Researcher: What surface does this antibody Fv cover?

Modeller: It covers the end of a helix, the loop and strand that follow, and a neighbouring strand and loop on a bacterial CdiA-CT RNase A domain-containing protein from Streptomycetaceae. The structures and binding effects, however plausible, are computed rather than measured.

Researcher: The target sequence is: MRTRSATYPDRETAQWATQQVVTANEQLIHRWLAQSTRARLSIEAAWPARQEPVGRVLLQAMMLAGREPVEVRAARVVLRRDPARPHGFAVHATFPIHL

The starting design is: VH: QVQLVQSGAEVKKPGSSVKVSCKASGYTFNDYFMEWVRQAPGQGLEWMGIINPRLSFTDYNQRFKGRVTITADESTSTAYMELSSLRSEDTAVYYCARGNPLSSDAPDLWGQGTLVTVSS VL: DIVMTQTPLSLSVTPGQPASISCRSSQSLVDDFGDTYLHWYLQKPGQSPQLLIYEASNRASGVPDRFSGSGSGTDFTLKISRVEAEDVGVYYCMQSLDPPRTFGQGTKLEIK

Numbering is sequential along each chain. H: and L: mark the binder's heavy and light chains, and target residues have no prefix. What happens with H:Arg54 to His, H:Phe57 to Tyr and H:Leu102 to Tyr?

Modeller: Together they are expected to hurt, so the start remains the running best. Originally H:Arg54 grazes Pro83 and Pro86, H:Phe57 rests on Ala34 and Gln35, and H:Leu102 meets Pro83. The mutant cannot be placed reliably, which leaves the cause open.

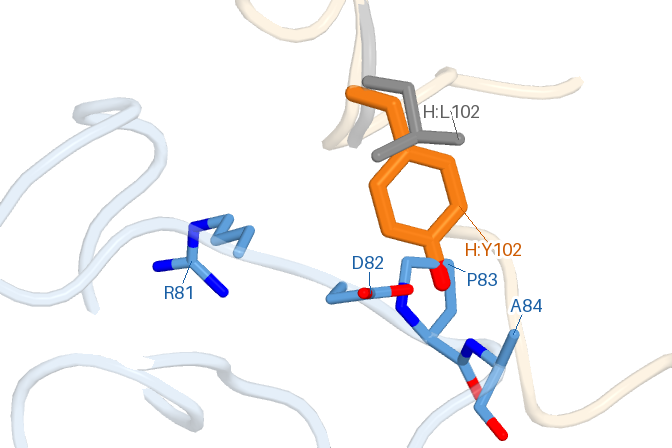
H:Leu102 to Tyr is overlaid on the earlier pose near Arg81 through Ala84, with the old side chain gray, the new one orange and target residues blue. These views use one predicted model apiece and draw its polar contacts as dashes; the text goes by what most predictions agree on, which may be fewer bonds.

Researcher: And L:Ser96 to Glu with L:Arg101 to Asp, in CDR-L3?

Modeller: That mutant is a poorer predicted binder. The backbone of L:Ser96 hydrogen-bonds to Thr37, and L:Arg101 lies against the same threonine. Two carboxylates may be costly beside this uncharged residue, though their placement is uncertain.

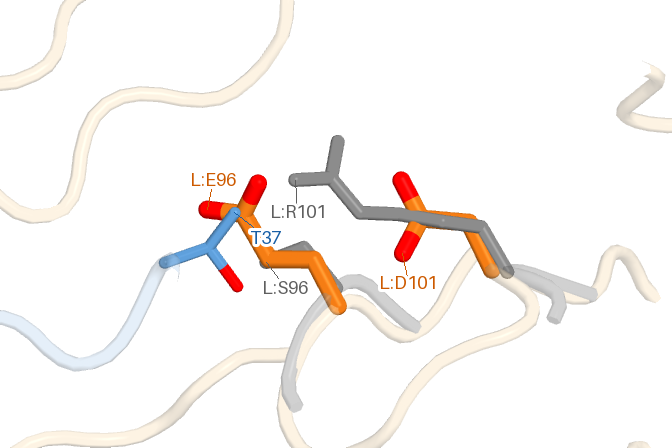
L:Ser96 to Glu and L:Arg101 to Asp are overlaid on the earlier pose beside Thr37.

Researcher: What about H:Phe57 to Leu with L:Arg101 to Ser?

Modeller: The predicted effect is negative. Smaller side chains might cover less of Ala34, Gln35 and Thr37, but there is no dependable pose to confirm that.

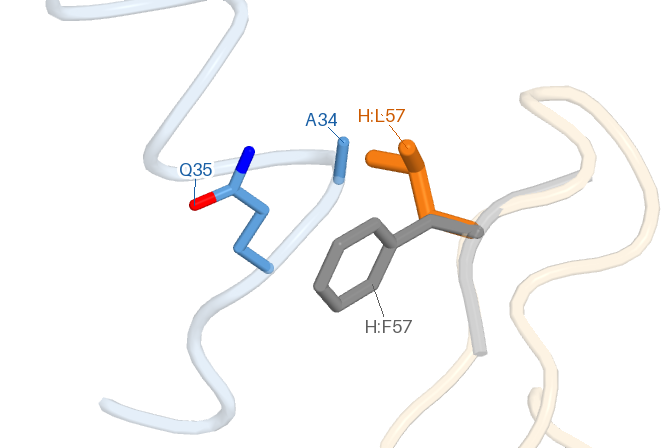
H:Phe57 to Leu is overlaid on the earlier pose near Ala34 and Gln35.

Researcher: What does L:Phe33 to Leu do in CDR-L1?

Modeller: It is expected to help, and this mutant becomes the running best. Phenylalanine touches Arg40, Ser42 and Val78. Leucine lies along Arg40, Leu41 and Ser42 and adds a backbone hydrogen bond to Arg40, although L:Arg101 loses its packing against Thr37. Leucine's shape probably lets the loop settle against the strand.

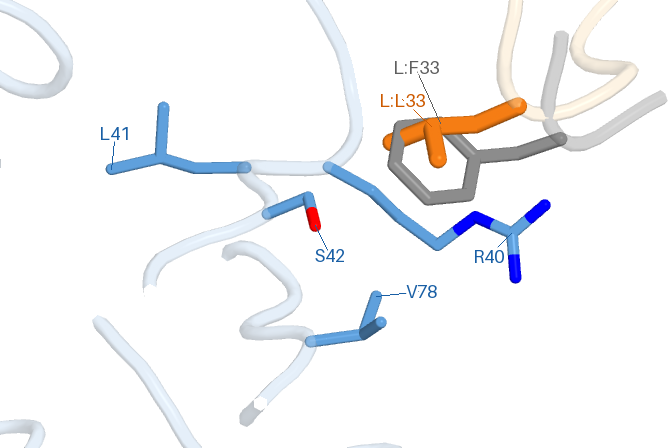
L:Phe33 to Leu is shown with Arg40, Leu41, Ser42 and Val78.

Researcher: From there, H:Leu55 to Asn and L:Asp35 to Glu?

Modeller: They are predicted to be very harmful. H:Leu55 covers Leu33 and Ala34 on the target's helix, while L:Asp35 forms a salt bridge with Arg40. The new arrangement is unresolved, but an amide may suit that nonpolar patch badly, and a longer acid may misalign the bridge.

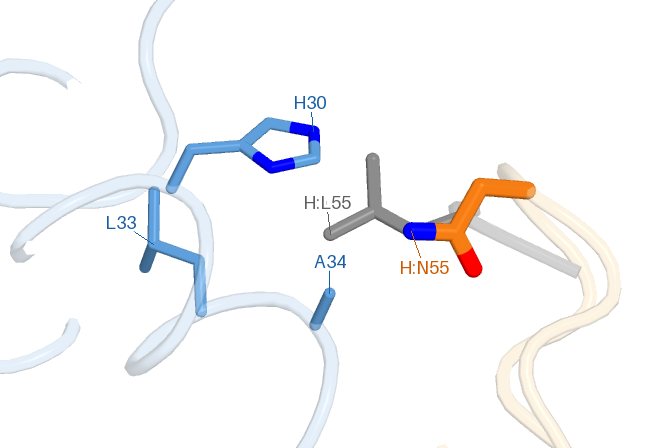
H:Leu55 to Asn is overlaid on the earlier pose by the target's His30, Leu33 and Ala34.

Researcher: How about H:Phe33 to Tyr in CDR-H1?

Modeller: It gives a far poorer predicted binder than the running best. Phenylalanine sits against Thr37. The added hydroxyl may be hard to accommodate among these particular neighbours, but without a trustworthy pose the contacts offer no explanation.

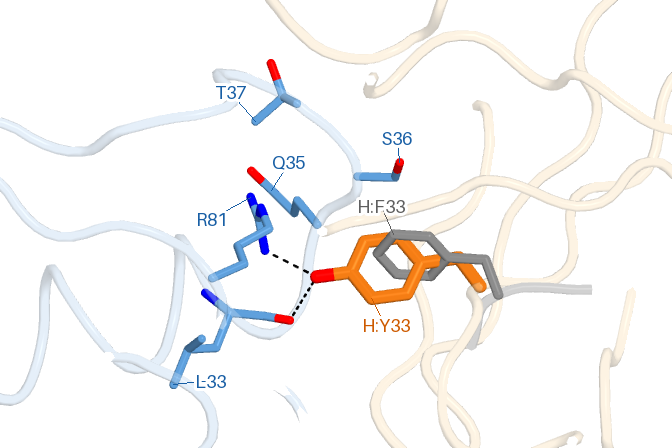
H:Phe33 to Tyr is shown near Gln35, Ser36, Thr37 and Arg81.

Researcher: And H:Phe57 to Thr with L:Asp35 to Ile?

Modeller: The predicted effect is strongly negative. The changes remove both the ring over Ala34 and Gln35 and the charge that pairs with Arg40. Either loss could matter, and the mutant's position is uncertain.

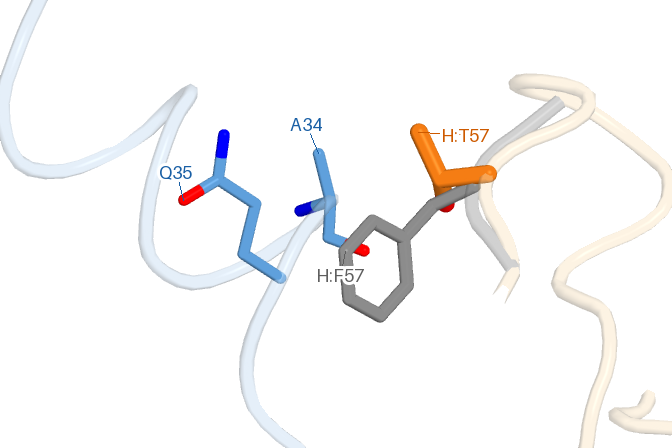
H:Phe57 to Thr is overlaid on the earlier pose beside Ala34 and Gln35.

Researcher: What about H:Leu55 to Tyr, H:Asp105 to Asn and L:Arg101 to Phe?

Modeller: This is a far better predicted binder, and all three changes enter the running best. H:Tyr55 keeps the target's Leu33 and Ala34 covered and reaches His30. In CDR-H3, H:Asn105 hydrogen-bonds to the backbone of Thr37, a residue the aspartate simply rests against. L:Phe101 replaces arginine's hydrogen bond to Thr37 with packing. Broader helix coverage and neutral surroundings for Thr37 are plausible reasons, though this mutant cannot separate them.

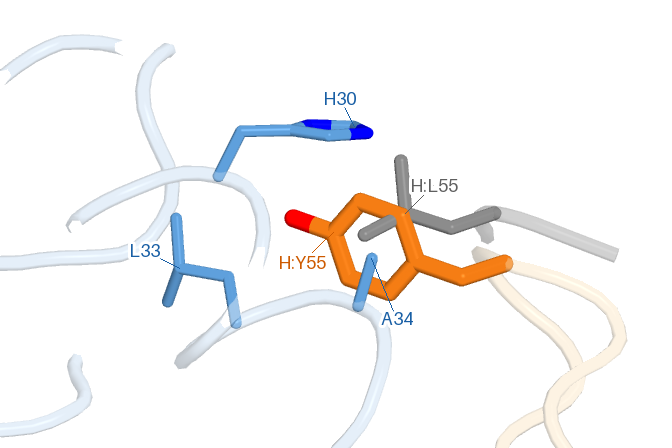
H:Leu55 to Tyr is shown with the target's His30, Leu33 and Ala34.

Researcher: How do H:Asp31 to Val, L:Leu33 to Glu and L:Gly34 to Gln fare?

Modeller: They are expected to hurt. H:Val31 still touches Pro83, and L:Gln34 finds no steady partner where glycine brushes Arg40. L:Glu33 keeps contact with Arg40 but loses the backbone bond, along with Leu41 and Ser42. That thinner strand contact may be responsible.

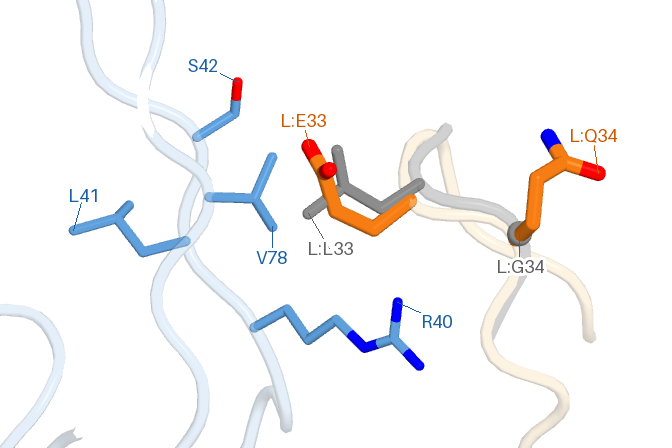
L:Leu33 to Glu and L:Gly34 to Gln are shown near Arg40, Leu41, Ser42 and Val78.

Researcher: And L:Leu33 to Val alone?

Modeller: It is far inferior by the score. Valine leaves Arg40, Leu41 and Ser42 for Val78 and Phe95, and the backbone bond disappears. Heavy-chain contacts shift too, with H:Tyr55 losing His30. A shorter side chain that branches near the backbone seems to unsettle the whole pose.

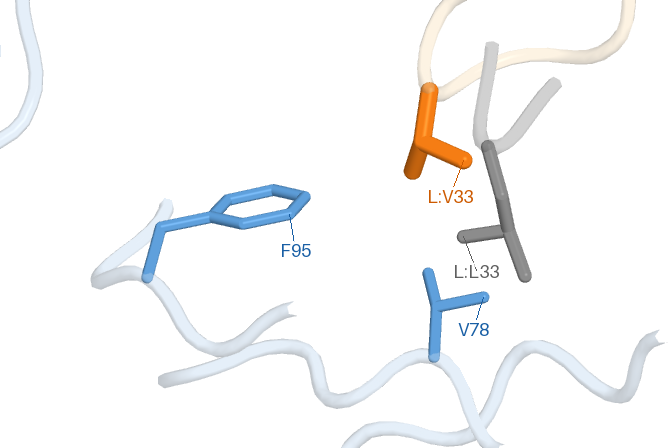
L:Leu33 to Val is shown near Val78 and Phe95, with the old binder overlaid on the new pose.

Researcher: What of L:Asp35 to Ile with L:Asp98 to Tyr?

Modeller: The pair is predicted to be harmful. The aspartates form salt bridges with Arg40 and Arg38 respectively, whereas isoleucine only leans on Arg40 and tyrosine hardly reaches Arg38. L:Leu33 also loses its backbone bond. These arginines appear to prefer acidic partners.

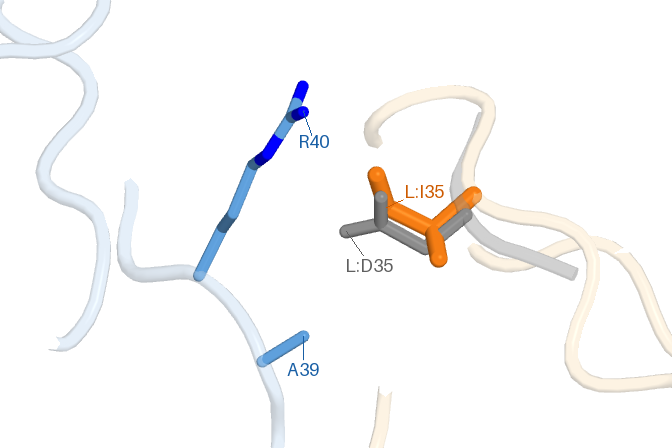
L:Asp35 to Ile is shown with Ala39 and Arg40.

Researcher: What does H:Tyr55 to Leu do?

Modeller: The predicted effect is negative, so tyrosine stays. Leucine touches only Ala34, giving up the target's His30 and Leu33, and H:Asn105 loses its bond to Thr37. This single change suggests that tyrosine contributes in its own right, probably by spanning more of the helix.

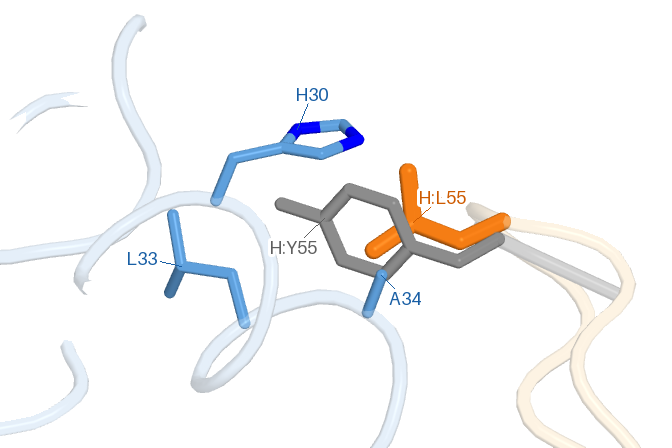
H:Tyr55 to Leu is shown against the target's His30, Leu33 and Ala34.

Researcher: And H:Phe33 to Tyr together with H:Pro107 to Leu?

Modeller: They are predicted to be helpful, and both join the running best. H:Tyr33 keeps the Thr37 contact and hydrogen-bonds to Arg81. Neither proline nor leucine at H:107 steadily touches the target. Elsewhere, H:Asn52 gains a bond to the Ala34 backbone, H:Leu102 meets Pro83, and H:Asn105 trades its Thr37 bond for packing. Given the earlier mutant with this tyrosine, its effect seems to depend on the surrounding sequence.

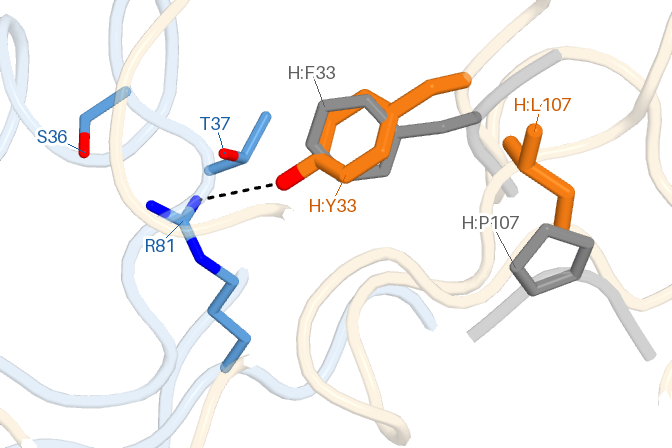
H:Phe33 to Tyr and H:Pro107 to Leu are shown with Ser36, Thr37 and Arg81.

Researcher: How about H:Phe57 to Tyr by itself?

Modeller: It is predicted to be harmless but brings no gain, so phenylalanine stays. Both rings lie on Ala34 and Gln35, and the hydroxyl appears to add nothing.

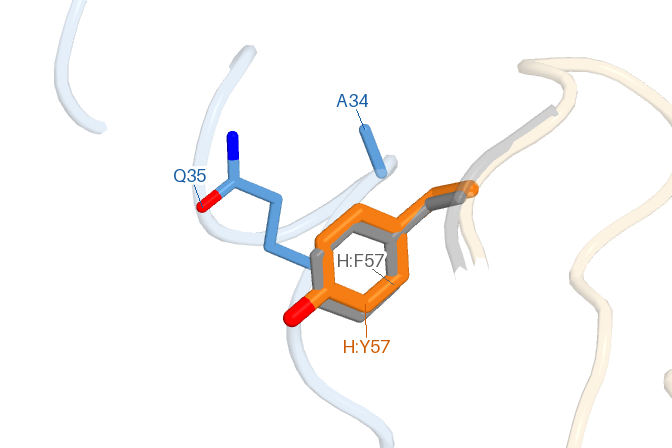
H:Phe57 to Tyr is shown beside Ala34 and Gln35.

Researcher: And H:Tyr33 to Phe?

Modeller: The predicted effect is about neutral, and the running best keeps tyrosine. Phenylalanine holds the Thr37 contact without the Arg81 bond, so that bond looks dispensable. This points to H:Leu107 in the earlier gain, perhaps through the shape of CDR-H3, though direct contacts do not explain it.

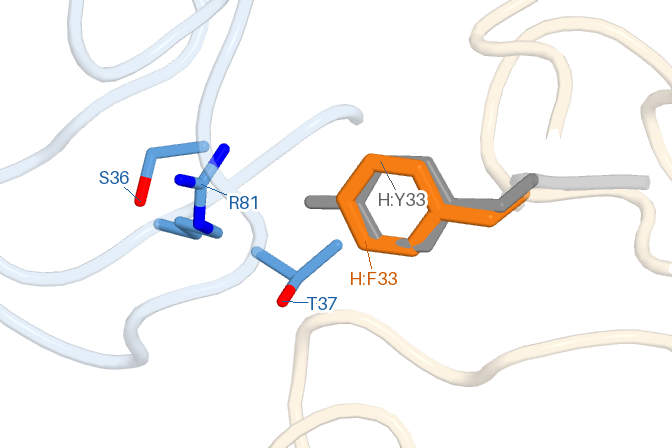
H:Tyr33 to Phe is shown near Ser36, Thr37 and Arg81.

Researcher: What about H:Asp31 to Phe with H:Pro101 to Gln?

Modeller: The mutant is roughly level by the score and is not carried forward. H:Phe31 adds Ala84 to the Pro83 contact, and H:Gln101 touches Arg81 and Pro83 as proline does. H:Arg54 gains bonds to the backbone of Arg85 and Pro86, while H:Leu102 leaves Pro83. Extra contacts need not improve predicted binding.

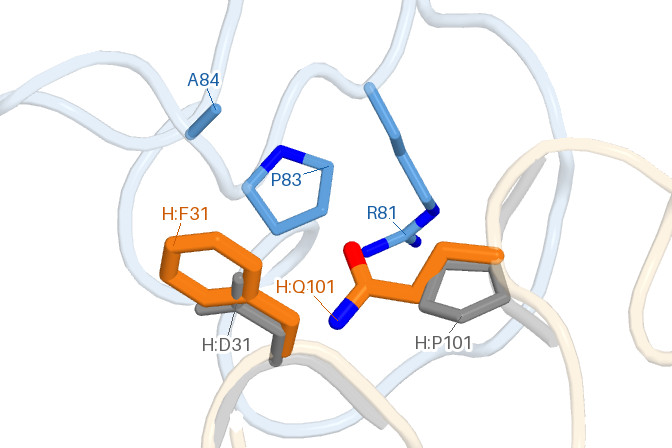
H:Asp31 to Phe and H:Pro101 to Gln are shown with Arg81, Pro83 and Ala84.

Researcher: Which design is best overall?

Modeller: The one carrying H:Tyr33, H:Tyr55, H:Asn105, H:Leu107, L:Leu33 and L:Phe101. It is a far better predicted binder than the start, with a confidently modelled interface.

Its sequence is: VH: QVQLVQSGAEVKKPGSSVKVSCKASGYTFNDYYMEWVRQAPGQGLEWMGIINPRYSFTDYNQRFKGRVTITADESTSTAYMELSSLRSEDTAVYYCARGNPLSSNALDLWGQGTLVTVSS VL: DIVMTQTPLSLSVTPGQPASISCRSSQSLVDDLGDTYLHWYLQKPGQSPQLLIYEASNRASGVPDRFSGSGSGTDFTLKISRVEAEDVGVYYCMQSLDPPFTFGQGTKLEIK

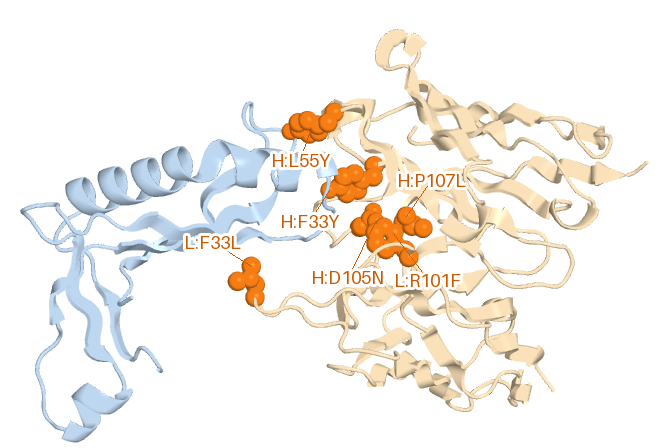
The whole complex shows the target in pale blue and the binder in pale orange, with side chains that differ from the start as orange spheres.

Researcher: So what does this target want from a binder?

Modeller: On the helix, the predictions favor aromatic cover: tyrosine at H:55 and phenylalanine or tyrosine at H:57, with H:Asn52 bonding to the backbone. Along the Arg40 strand they favor leucine at L:33 over phenylalanine, glutamate and especially valine. They also favor aspartates at L:35 and L:98 to pair with Arg40 and Arg38.

Around Thr37 they favor a ring at H:33 and the neutral H:Asn105 and L:Phe101, although those two are supported only as part of a group. Leucine at H:107 seems to help indirectly, and H:31 and H:101 show some tolerance beside Pro83. The combined changes suggest avoiding small or polar replacements over the helix, added acids beside Thr37, and the loss of the arginines' acidic partners.